Q: The target is acetylglutamate kinase from Bacillota, and the binder is an 85-residue minibinder.

Target sequence: MNYLVIKCGGSVLERLPQSFYKNIAELHQKGICKPVIVHGGGPLISSLLTKLGVNTTFEDGLRVTTKEVLNVVEMVLSGSVNKQIVESLQKVGGNAYGISGVDGALLQAAPTTSAEKLGFVGEVVQVKTKLIDQILDQDFIPVISPVGIDREGQKYNINGDVAASAVAQALGAKLCFISDIPGIYAEKNGVTKTFHELSQSEAESLIEQEVITGGMIPKVRAAIDGLTHNVDQVVILNGMETNSITHFLEGKKIGTKMIADREMYHV

Starting design: SGLTAAELRALIAKYRRRKAWALGKFYGFRRLLRATQRQRREEGDDSEDAEEAEADLKEHVSVYEFIAERHQEQLEKAEELLRQQ

Modelled complex:
Amino acid sequence: MNYLVIKCGGSVLERLPQSFYKNIAELHQKGICKPVIVHGGGPLISSLLTKLGVNTTFEDGLRVTTKEVLNVVEMVLSGSVNKQIVESLQKVGGNAYGISGVDGALLQAAPTTSAEKLGFVGEVVQVKTKLIDQILDQDFIPVISPVGIDREGQKYNINGDVAASAVAQALGAKLCFISDIPGIYAEKNGVTKTFHELSQSEAESLIEQEVITGGMIPKVRAAIDGLTHNVDQVVILNGMETNSITHFLEGKKIGTKMIADREMYHV
Amino acid sequence: SGLTAAELRALIAKYRRRKAWALGKFYGFRRLLRATQRQRREEGDDSEDAEEAEADLKEHVSVYEFIAERHQEQLEKAEELLRQQ
């Protein structure tokens, strides 16, 4: 099966052009791949929490997910953001199906190791791939919000990159992280040079040397986790570039493809 | 106000270490590229896989050189500011 898991980050989502959604819809319609979208929504969550006056606290710079925060997280991710993506796909002739990780326990979750400090933050322990396949078999593009649930009915906020990687691992998929940058790059005087391929150990060294910084760090870490656990390929693509996903699937040098380490090849 | 002489010396030391690291990567990938080019020439390997591997090595050489140049520029700027003290 030719599954493609596409992670759309909340920070780029509102800026993604119509051509991005059209590229996905066309790939699906032509049967070139089976796209599955997983998304984030961090900026919209922050905005709504502020509007509602919900008290937030922070541990080591990360928002604690209290029960009240979790309710807002679920409304934003499973309502607003999820249906914005569904709408954008429908507008270009795509056949989209919005679902949360809670629905049918699609994303079975457990608390993270830091849950005592961060509240209802979870990790994925199992993905119900049969449910995803049933949606795909009905000729839909699944759009999955990253909220999970445990056996006791407790819901968890799940990092979108972690959720996308877990879905890709469960499907043995290609995994595509959508950004607004050309990939992993270095910049000098407004000029950029991009790595179109990086090994796991190279990426770790680039993090250590502060070439890879900020929001790219968790994305790179989720990519590496996927590569070591049944993910076929992982790439970071610029969603602003027309047909970027098609170009990646055609084997063109676009974005940054992450590769597993080779023991004979350490520099 | 500007950085002190001690702060500038700390920045200079940092940029020297990062430049040295990037140059190490540059020389390592350049050596591997040259070895790969020799092997392809000796074996007559014109396959798409071999061409792609060589192109990836050329790119790595180029990007690590660029990173080293960035740190060299940072180093030169910090050294100039220290001389103005």

How does the binder sit?

A: All structures and binding effects here are computed, not measured. Residues numbered above 85 are the target's; the rest are the binder's. Helix 2 makes most of the interface: H60, V63, Y64 and I67 surround target F195, E59 hydrogen-bonds to H196, and F66 lies against strand residues including K188 and V191. From helix 1, W21 rests on a target helix, while F29 and L32 meet Y265.

Q: What do L32I and E59A do?

A: This mutant ranks far worse than the start, which is kept. It has no reliable docking position. Alanine cannot make E59's hydrogen bonds to target H196, and isoleucine may fit Y265 differently, so either change could be responsible.

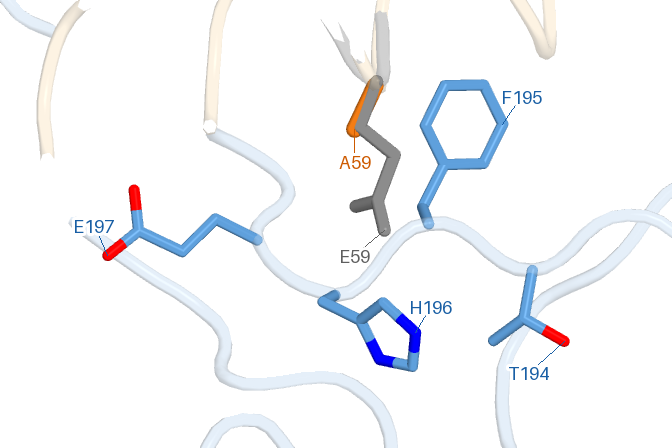
E59A near target H196, with the old side chain gray, the new one orange and target residues blue. In every panel, a dashed line is a polar contact in that particular model; the text counts only contacts that most of the models share.

Q: What about R18T and E52S?

A: Predicted binding is improved, and both changes carry forward. On helix 1, R18's salt bridge with target E210 gives way to a threonine hydrogen bond with Q209. Binder K14 now pairs with E210, perhaps compensating. Position 52, on helix 2, only grazes K253 before and after.

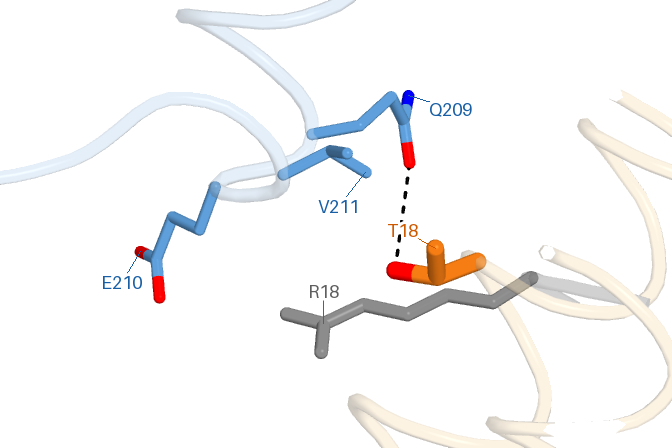
R18T beside target Q209, E210 and V211.

Q: And T18R with R70W?

A: Computed binding goes down sharply, and no dependable complex emerges. The changes remove the threonine bonded to target Q209 and put a bulky ring on helix 2, where R70 only brushes E187. The contacts leave the size of the drop unexplained.

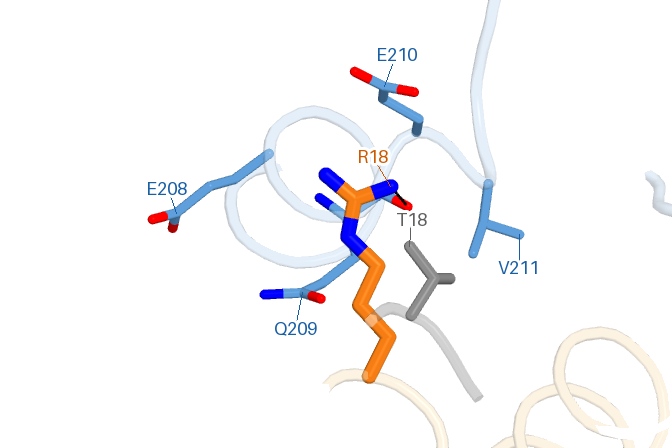
T18R near target Q209 and E210.

Q: How do V63A and R70Y fare?

A: They rank far worse than the best design so far. Alanine still touches target F195 but loses valine's contact with K193, and binder E59 comes away from F195. Y70 finds no lasting partner. An underfilled interface at 63 is a plausible cause.

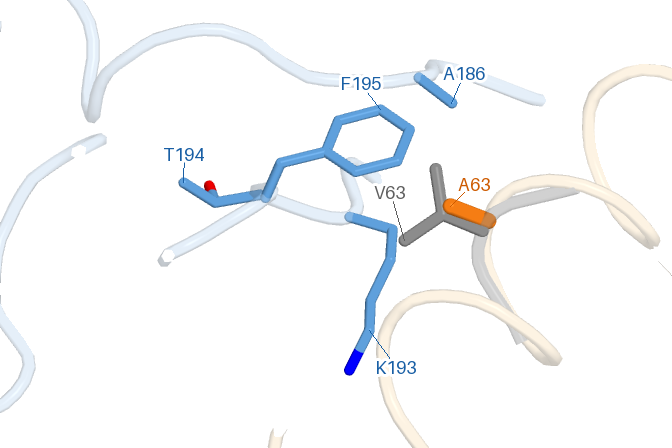
V63A beside target K193 and F195.

Q: What happens with S52W and F66K?

A: Predicted affinity decreases greatly, and the binder's placement becomes uncertain. F66 covers target V191, K188 and K193, so lysine probably sacrifices nonpolar packing while bringing like charges together. The large tryptophan near K253 may also contribute.

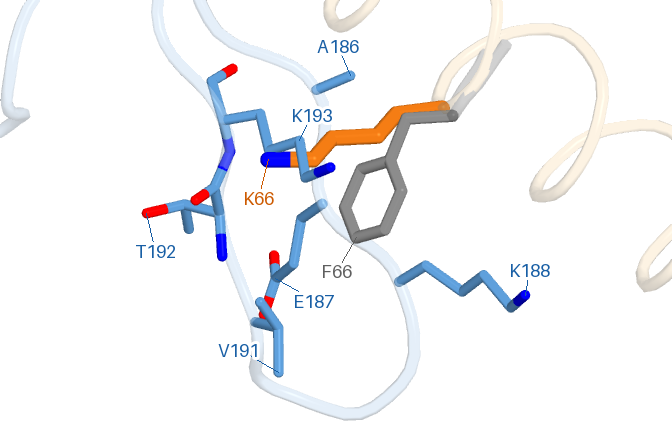
F66K, laid onto the earlier design's pose, near target K188, V191 and K193.

Q: And A53I with H71Q, both on helix 2?

A: The pair is predicted to boost binding, making this the best design so far. Alanine scarcely reaches target Y265, whereas isoleucine packs against M264, plausibly extending a hydrophobic patch. Binder L32 gains V267, and D56 gains Y265 packing and a salt bridge with R262. Q71 gives up only a faint contact with V211.

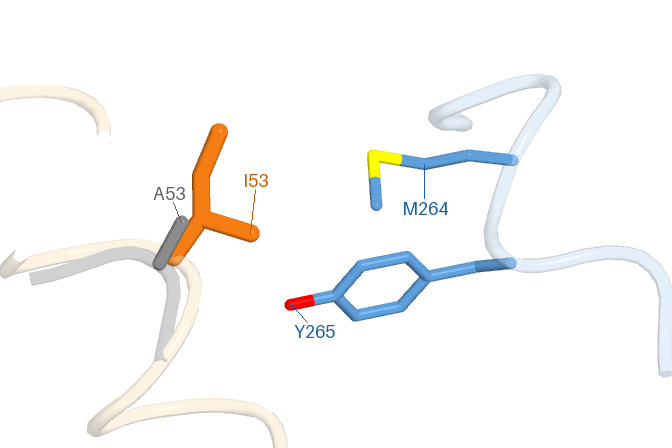
A53I beside target M264 and Y265.

Q: What do F29A and H60N do?

A: Predicted binding is greatly reduced, with no trustworthy pose. Both original rings lean on target Y265; F29 also meets V267, while H60 touches F195 and hydrogen-bonds to E202. Smaller side chains probably leave gaps there.

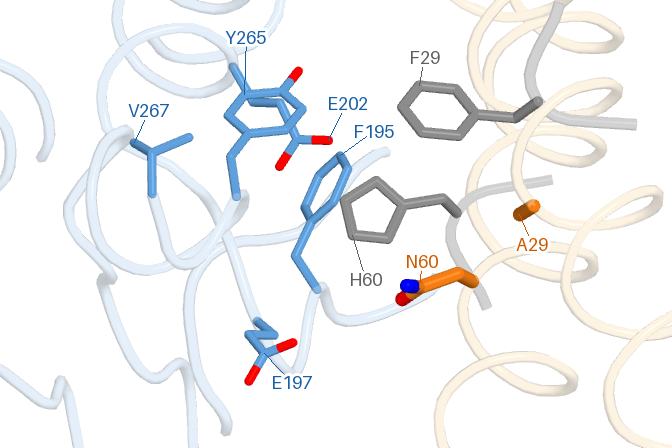
H60N and F29A with target F195, E202, Y265 and V267.

Q: How about T18R with E59R?

A: Predicted binding is essentially unchanged, so neither is kept. R18 regains its salt bridge with target E210. R59 trades glutamate's F195 and H196 contacts for salt bridges with the acidic E197 and E202. The binder shifts, separating W21 from L206 and L32 from M264 and Y265, so gains and losses may cancel.

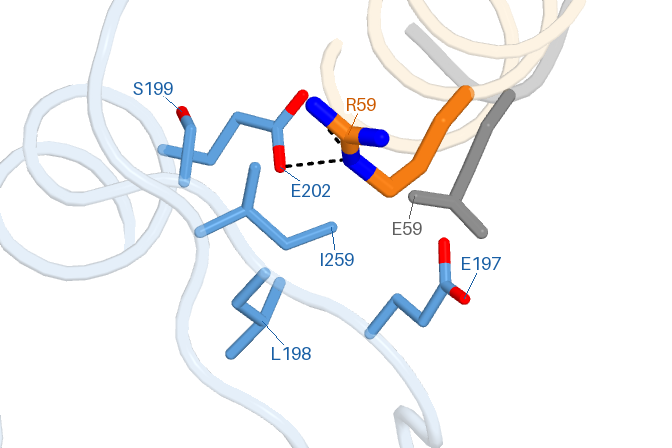
E59R near target E197 and E202, with the old binder laid onto the new pose.

Q: And T18R with R70F?

A: This mutant ranks worse. R18 again pairs with target E210, and F70 packs against V211 instead of skimming E187. The binder shifts here too, with the same losses at W21 and L32, which the new contacts apparently fail to offset.

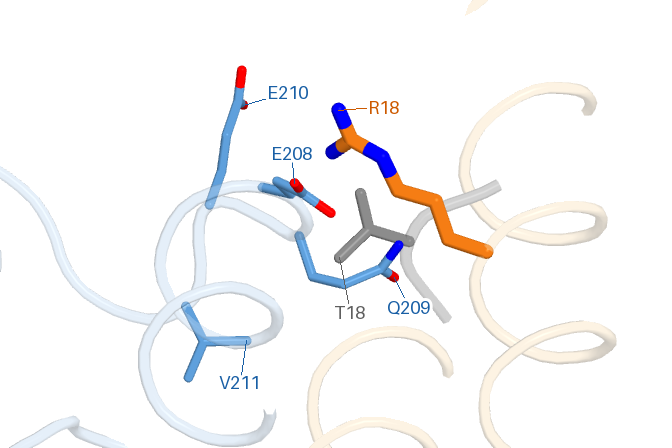
T18R alongside target Q209, E210 and V211.

Q: What follows from I53A and S62K?

A: Computed binding goes down steeply. Alanine loses target M264, L32 loses M264 and V267, and the bridge from D56 to R262 breaks, supporting a role for isoleucine. However, K62 on helix 2 also forfeits serine's hydrogen bond to K193 and may repel that lysine.

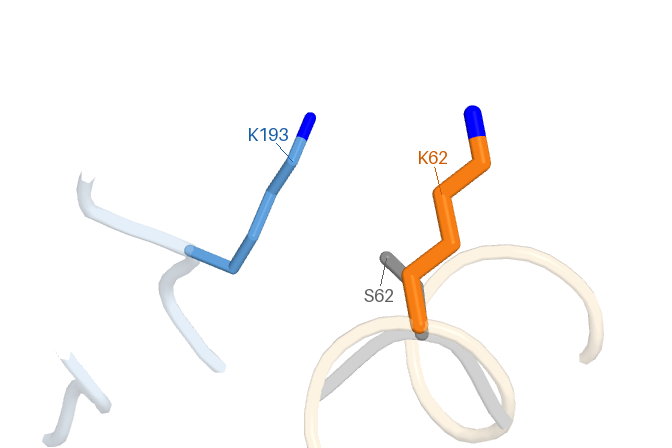
S62K beside target K193.

Q: What about K25I and E73N?

A: Together they are predicted to diminish binding greatly. On helix 1, isoleucine cannot replace K25's hydrogen bond to the target's V267 backbone, and D56 and H60 stop packing against Y265. Position 73, on helix 2, stays at the fringe of K188 and N189, making K25I the likelier cause.

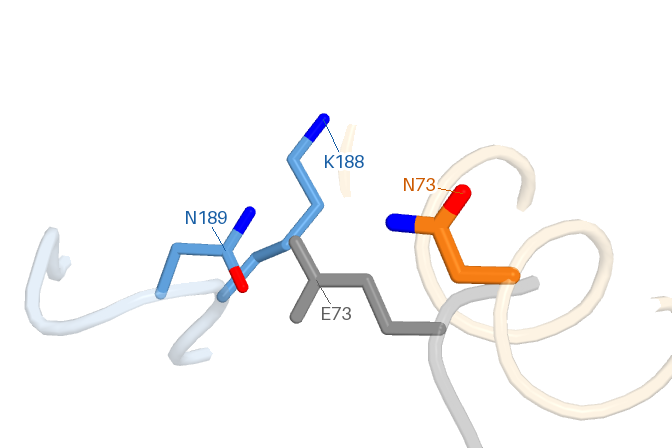
E73N near target K188 and N189.

Q: And E59H with R70H?

A: Predicted affinity decreases sharply. H59 still touches target H196 but hydrogen-bonds to the T194 backbone instead, while H70 settles against K188. Further away, L32 and I53 lose M264 and D56 loses its R262 bridge, which may outweigh the new contacts.

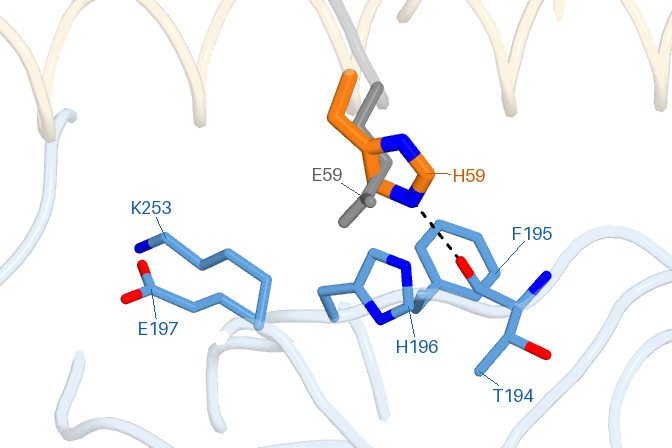
E59H near target T194, F195 and H196.

Q: How do V63D and E69Q fare?

A: They rank far worse, and the binder cannot be placed reliably. Aspartate puts a charge where valine nestles against target K193, T194 and F195, probably a costly place to shed water. Further along helix 2, neutral glutamine cannot keep E69's salt bridge with K188.

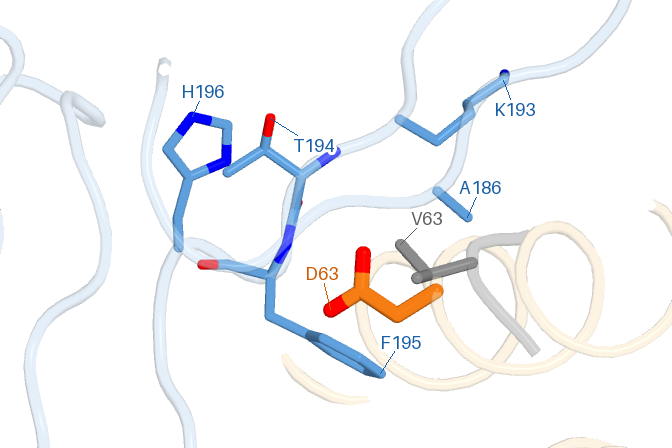
V63D, laid onto the earlier design's pose, near target K193, T194 and F195.

Q: What do W21Q and D56H do?

A: Predicted binding is much reduced. Glutamine loses tryptophan's broad contact with target S205, L206 and Q209. H56 hydrogen-bonds to E197, removing a like-charge pairing, but gives up R262 and Y265. The binder shifts and K25 loses its backbone bond; either change could drive this.

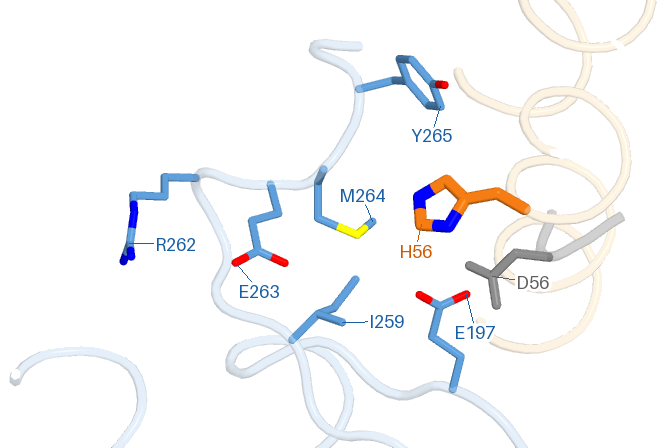
D56H among target E197, R262 and Y265.

Q: Which design is best overall?

A: The one carrying R18T, E52S, A53I and H71Q. It ranks far better than the start, and its interface is predicted with confidence.

Its sequence: SGLTAAELRALIAKYRRTKAWALGKFYGFRRLLRATQRQRREEGDDSEDAESIEADLKEHVSVYEFIAERQQEQLEKAEELLRQQ

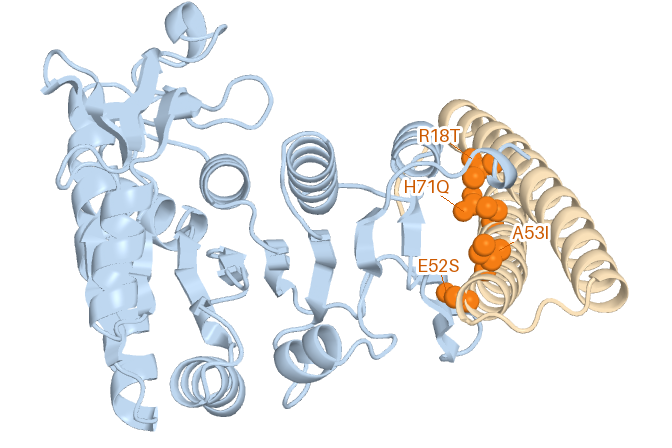
The whole final complex, with the target pale blue, the binder pale orange and side chains that differ from the start as orange spheres.

Q: What does this target want from a binder?

A: The predictions favor nonpolar and aromatic packing: V63, Y64 and I67 around target F195, F66 across the strands, W21 on the helix bearing Q209, and F29, L32, I53 and L57 around M264, Y265 and V267. They also favor acids at 56 and 69, facing R262 and K188, and hydrogen-bonding side chains at 25, 60 and 62. Position 59 suits glutamate, though arginine is tolerated alongside T18R.

They disfavor shrinking the packed side chains, charging position 63, or placing lysine beside the target's lysines. Every mutant with a ring at 70 also ranks worse. Because all changes come in pairs, each single-position preference remains an inference.